A methionine on a surface helix of the target, a response regulator from Bacilli, offers a binder a long, flexible, nonpolar side chain to pack against. Leucines and an alanine continue this hydrophobic strip along the helix, and polar and charged residues border it.

The target sequence is: MKLLVAEDQSMLRDAMCQLLLMEESVSTIDQAGNGEEAIAILSNKAIDVAILDVEMPILSGLDVLEWVRKYQNVKVIIVTTFKRSGYFQRAIRSNVDAYVLKDRSVADLMKTIQKVLSGGKEYSPELMENVISNPLSEQEIKILSLIAQGKTSKEIACTLFLSNGTVRNYTSNIFDKLGVNNRLEALKIAREKDWL

The starting design, a helical minibinder of 86 residues, is: SLEFLRKQTEQVKRVAAAEGLSIETLRLNAILGIEMAERLFPPSTPGLREVQEAARRAINSEDEADYDRFFSLLLRFVRKKEAEAQ

All structures here are predicted, and each verdict on binding is computed from those models rather than measured.

At the start, the binder's first helix lies against target M11, D14, A15 and Q18. Its second helix covers target L12 and L19, and also reaches M22, E23, T81 and the stretch from K102 to A107. Each round makes substitutions in the baseline, the best design so far, and is judged against it. Substitutions are always in the binder.

Round 1 makes R39->L in the second helix, and predicted binding is greatly reduced. The arginine lies against target L19 and M22, donates a hydrogen bond to the L19 backbone and forms a salt bridge with target E23. With leucine, the binder cannot be placed reliably on the target. Leucine offers hydrocarbon but lacks the reach and the charged tip, which probably matter where the hydrophobic strip meets an acidic residue. The starting design remains the baseline.

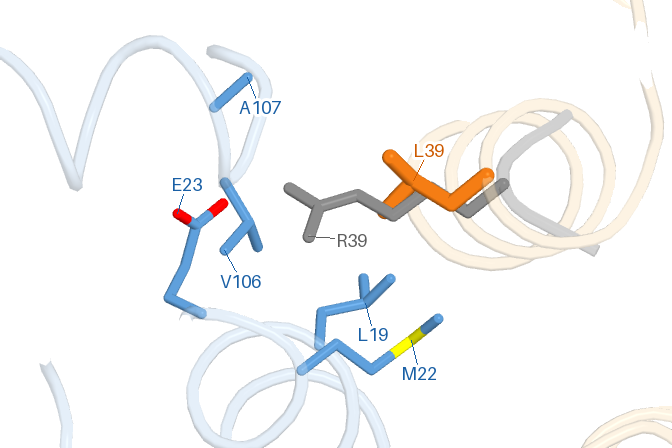
R39->L beside target L19, M22 and E23, with the old side chain in gray, the new one in orange and target residues in blue. These views use one predicted model apiece and draw its polar contacts as dashes; the text goes by what most predictions agree on, which may be fewer bonds.

Round 2 tries F4->T + E35->V, and the variant is predicted to bind far worse. Binder F4, in the first helix, rests on target D14, A15 and Q18. Binder E35, in the second, accepts hydrogen bonds from the backbone of target V106 and A107. Threonine has much less surface than a phenyl ring, and a valine side chain cannot hydrogen bond. Either loss could explain why no dependable bound arrangement emerges, and neither substitution is kept.

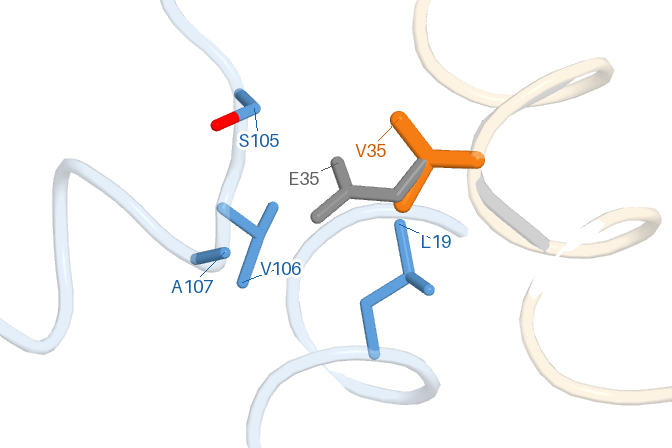
E35->V near target L19, S105, V106 and A107, with the variant laid onto the baseline's pose.

Round 3 makes Q8->H in the first helix, and predicted binding is greatly improved. The glutamine donates a hydrogen bond to the backbone of target M11, whereas histidine packs against that residue. A flat ring is a good partner for methionine, and this packing may be worth more than a hydrogen bond from a flexible side chain that must compete with water. H8 joins the baseline.

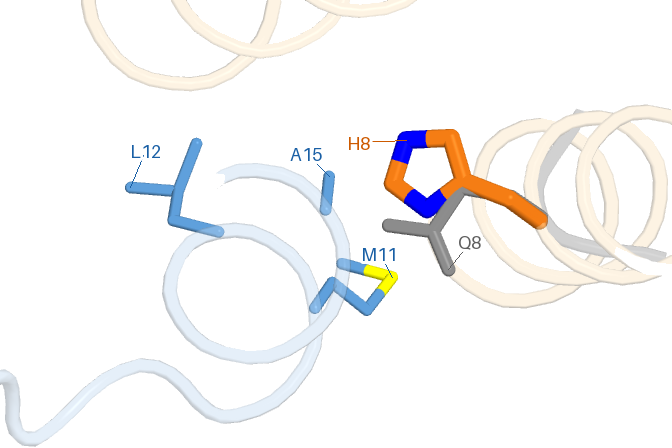
Q8->H with target M11, L12 and A15.

With N29->H in round 4, the design is predicted to bind better. From the second helix, the asparagine touches target L12, and histidine keeps that contact while extending to M11. The larger ring seems to help enclose the methionine, which binder H8 already meets from the first helix. The baseline now carries both H8 and H29.

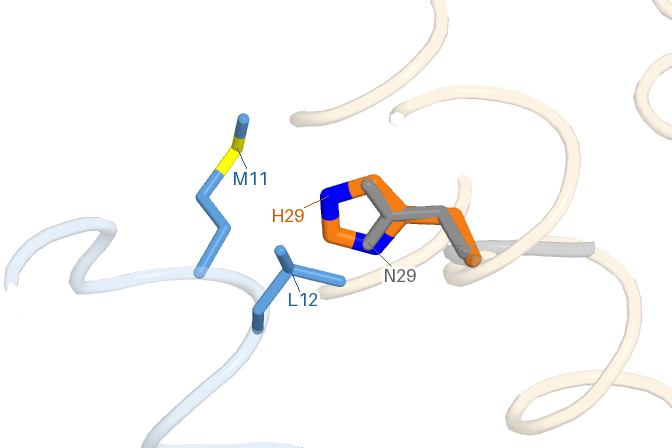
N29->H with target M11 and L12.

Round 5 combines F4->Y + Q11->H, and predicted binding is sharply reduced. Tyrosine retains the ring's packing on target D14, A15 and Q18, and adds hydrogen bonds to D14 and the A15 backbone. Binder position 11, in the first helix, touches target M11 both before and after. These contacts do not explain the drop, but they show that extra hydrogen bonds in a model need not mean a better design. The baseline stands.

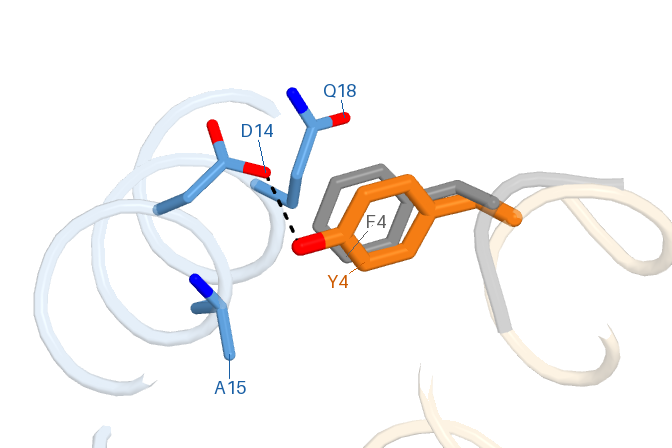
F4->Y with target D14, A15 and Q18.

In round 6, V15->A + L28->F gives a design predicted to bind worse. Shortening binder V15 leaves it only grazing target M11. In the second helix, phenylalanine keeps the leucine's contacts with target L12 and K102 but trades D103 for M16. Elsewhere, binder I31 picks up target S105, while binder E24 loses its hydrogen bond to target T81. The bulkier ring may nudge the helix, or thinner cover on M11 may be the cost. Both substitutions are dropped.

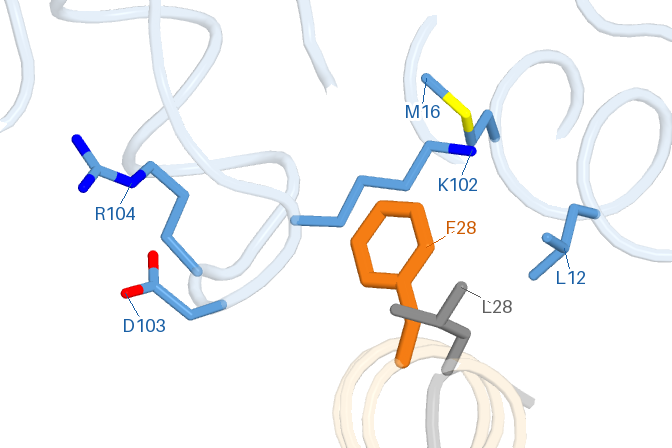
L28->F among target L12, M16, K102, D103 and R104.

Round 7 tests F4->L alone, and predicted binding is greatly reduced. Where phenylalanine spreads across target D14, A15 and Q18, the leucine variant has no trustworthy placement. Hydrophobicity alone therefore seems insufficient here. A small alanine between longer neighbours leaves a shallow hollow on a helix, which a flat ring plausibly fills better than a branched chain. F4 stays.

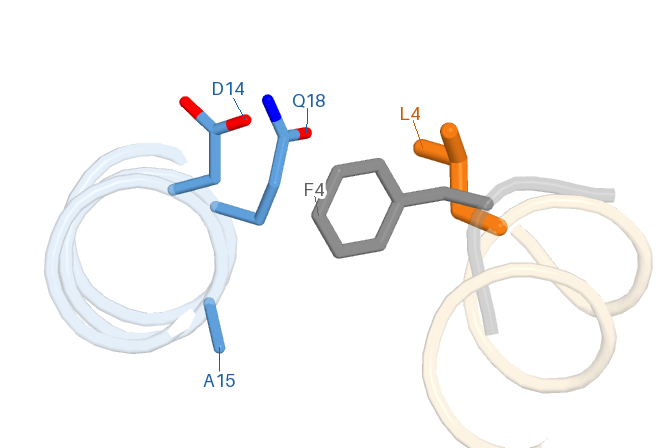
F4->L with target D14, A15 and Q18.

Round 8 makes E35->D, and the result is predicted to bind much worse. Aspartate still touches target L19 and hydrogen bonds to the V106 backbone, but it loses glutamate's bond to the A107 backbone and its packing on S105 and V106. Target V106 and A107 begin a helix, where free backbone NH groups welcome a carboxylate. Since the charge is the same, the likely problem is that aspartate falls one methylene short. The baseline keeps E35.

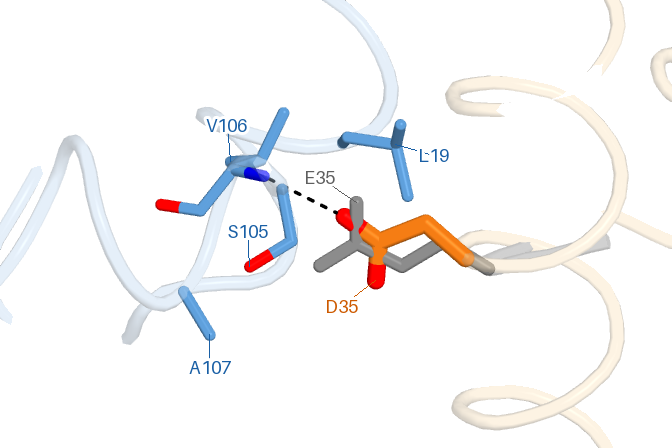
E35->D with target L19, S105, V106 and A107.

For S1->H + V15->W in round 9, predicted binding is strongly reduced. At the binder's N terminus, serine only brushes target Q18 and M22, while histidine settles against M22. Tryptophan contacts target M11, as valine does. The contacts give no clear cause. Tryptophan may be too bulky for its position, but its effect cannot be separated from that of the histidine, and the pair is set aside.

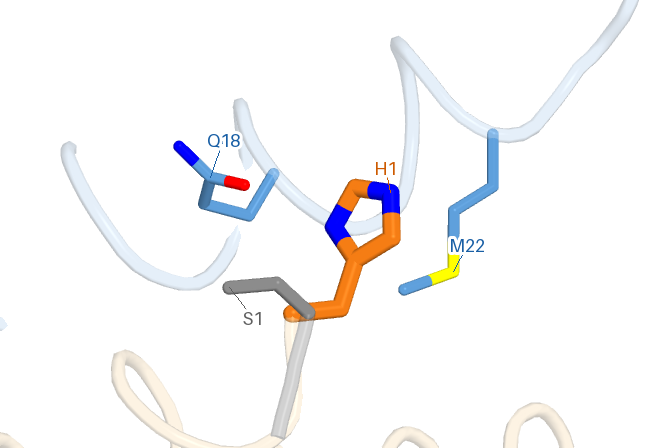
S1->H with target Q18 and M22.

Round 10 introduces L32->Q, and predicted binding is reduced. In the baseline, this leucine in the middle of the second helix sits on target A15 and L19. Glutamine holds those contacts, touches target L12 and hydrogen bonds to its backbone. Burying an amide on the hydrophobic strip means removing its water, however, and the new bond probably does not repay that cost. L32 is retained.

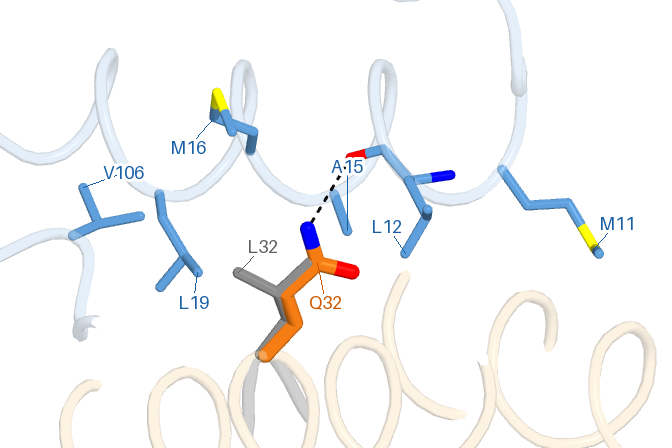
L32->Q among target M11, L12, A15, M16, L19 and V106.

The round 11 variant, R39->V, is predicted to bind worse. Valine touches only target M22, giving up the salt bridge to E23 as well as the packing and backbone hydrogen bond at L19. As with leucine earlier, a short nonpolar side chain appears unable to replace the arginine's mix of polar and nonpolar contacts. The baseline does not change.

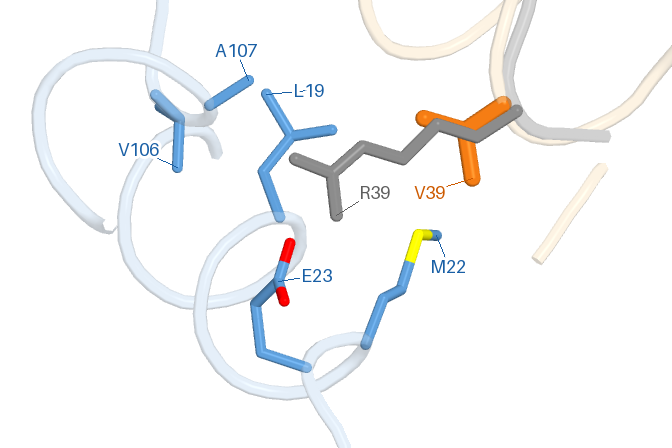
R39->V with target L19, M22 and E23.

Round 12 pairs F4->Q + V15->L, and predicted binding is greatly reduced. In the baseline, these positions hold opposite ends of the first helix against the target, F4 near A15 and V15 on M11. The variant's placement is too uncertain for new contacts to be read. Losing the ring would fit round 7, although the larger residue at position 15 may also contribute. Neither is carried forward.

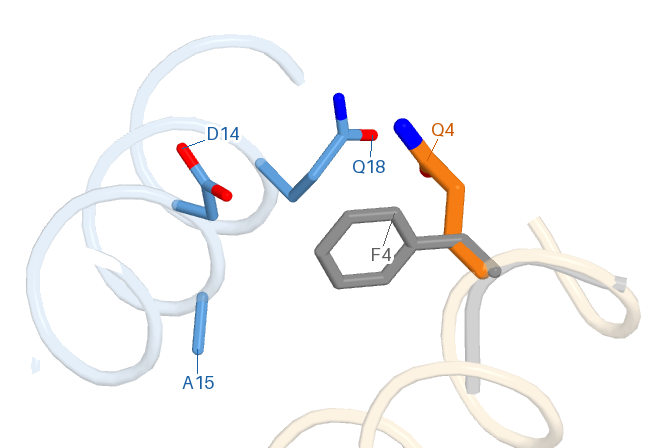
F4->Q near target D14, A15 and Q18, with the variant laid onto the baseline's pose.

Round 13 makes R39->Y, and the design is predicted to bind far worse. Tyrosine is large and can donate a hydrogen bond, yet it keeps only the contact with target M22 and loses those with L19 and E23. A rigid, neutral ring apparently cannot follow the path of a flexible, positively charged chain. R39 remains.

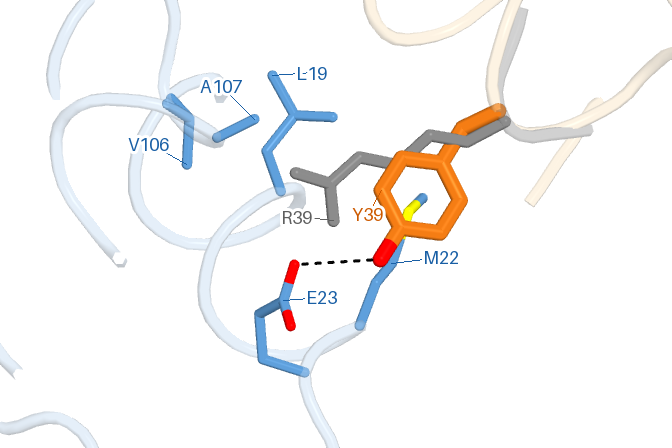
R39->Y with target L19, M22 and E23.

With F4->Y + E24->G in round 14, predicted binding is reduced. Tyrosine again adds hydrogen bonds to target D14 and the A15 backbone. Glycine, early in the second helix, gives up the glutamate's packing and hydrogen bond with target T81, and it may also loosen the helix. Both designs containing Y4 fare worse, which casts suspicion on the hydroxyl, but neither tests it alone. The baseline is kept.

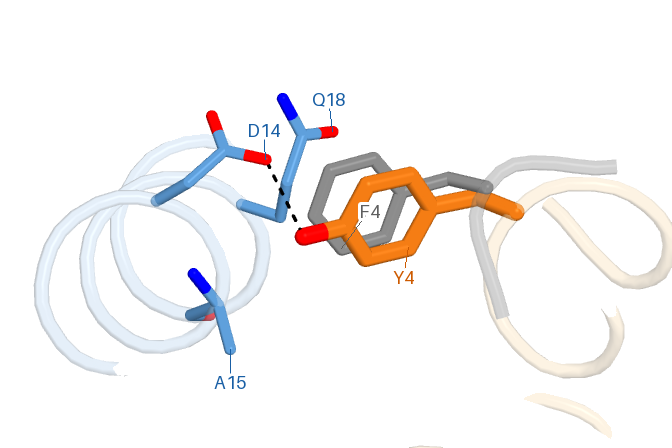
F4->Y beside target D14, A15 and Q18.

Round 15 tries E24->D + R39->K, and this variant is predicted to bind worse. Both charges are preserved, but aspartate has no lasting contact with target T81. Lysine keeps the salt bridge to target E23 and the packing on L19 and M22, while missing the hydrogen bond to the L19 backbone. Side-chain length or shape thus seems to matter beyond charge at one or both positions. Neither substitution is adopted.

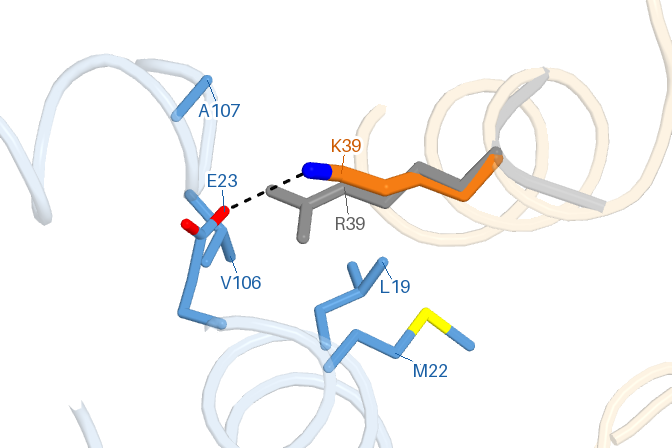
R39->K with target L19, M22 and E23.

In round 16, F4->I + E24->A leaves predicted binding greatly reduced. The pair removes the ring that covers target D14, A15 and Q18, together with the carboxylate that reaches T81, and the model finds no convincing way to seat the binder. The blame cannot be divided, though the same uncertainty appears in every variant lacking an aromatic residue at position 4. The baseline holds.

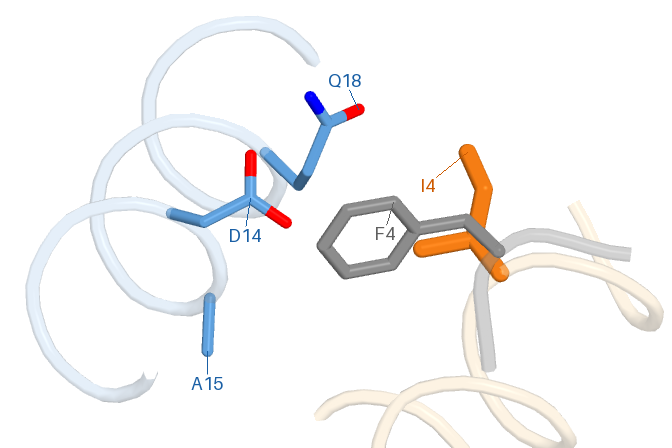
F4->I with target D14, A15 and Q18.

Round 17 makes K13->I + Y67->H, and predicted binding is improved. Neither position, in the first and fourth helices respectively, has a consistent contact with the target before or after. The visible gain lies elsewhere, as binder L21, in the loop between the first two helices, now rests against target M11. A small shift in the binder's own packing could be responsible, but the contacts do not reveal how, or which substitution matters. Both enter the baseline.

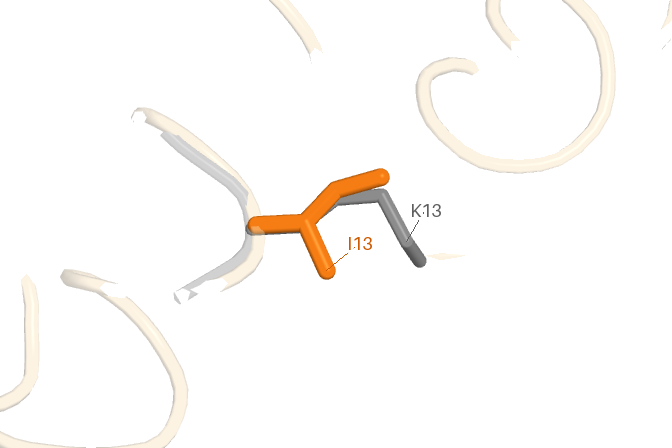
K13->I, with no target residue close enough to be drawn.

The best design overall carries Q8->H + K13->I + N29->H + Y67->H and is predicted to bind far better than the starting design, with a confidently modelled interface.

Its sequence is: SLEFLRKHTEQVIRVAAAEGLSIETLRLHAILGIEMAERLFPPSTPGLREVQEAARRAINSEDEADHDRFFSLLLRFVRKKEAEAQ

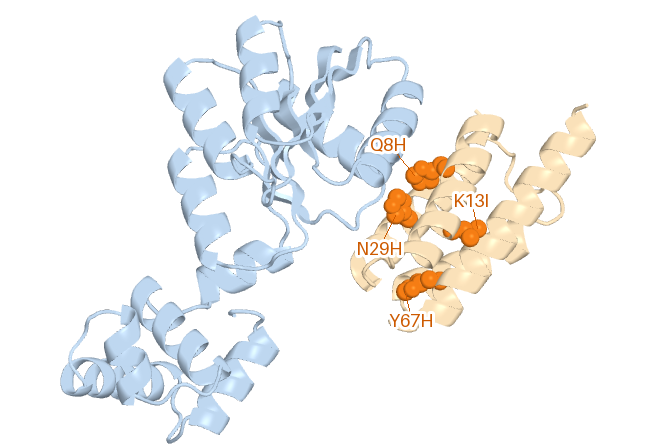
The whole final complex, with the target in pale blue, the binder in pale orange and the side chains that differ from the start as orange spheres.

Against this target, the predictions favor a binder that surrounds M11 and covers the adjoining strip with nonpolar side chains. Histidines at binder positions 8 and 29 each improve predicted binding, and they join Q11, V15 and L21 around the methionine. Binder L28, L32 and M36 cover target L12, A15 and L19, with leucine preferred to a polar amide at position 32. Position 4 does best with phenylalanine lying across target D14, A15 and Q18.

At the edges, the predictions favor long charged side chains: glutamate at binder position 35 for the backbone of target V106 and A107, and arginine at 39 for target E23 and the L19 backbone. Binder V15, E24 and L28 also seem worth keeping, although they are only changed alongside other positions. The changes to avoid are removing the ring at position 4, burying a polar group at 32, shortening the acid at 35 and placing a neutral residue at 39.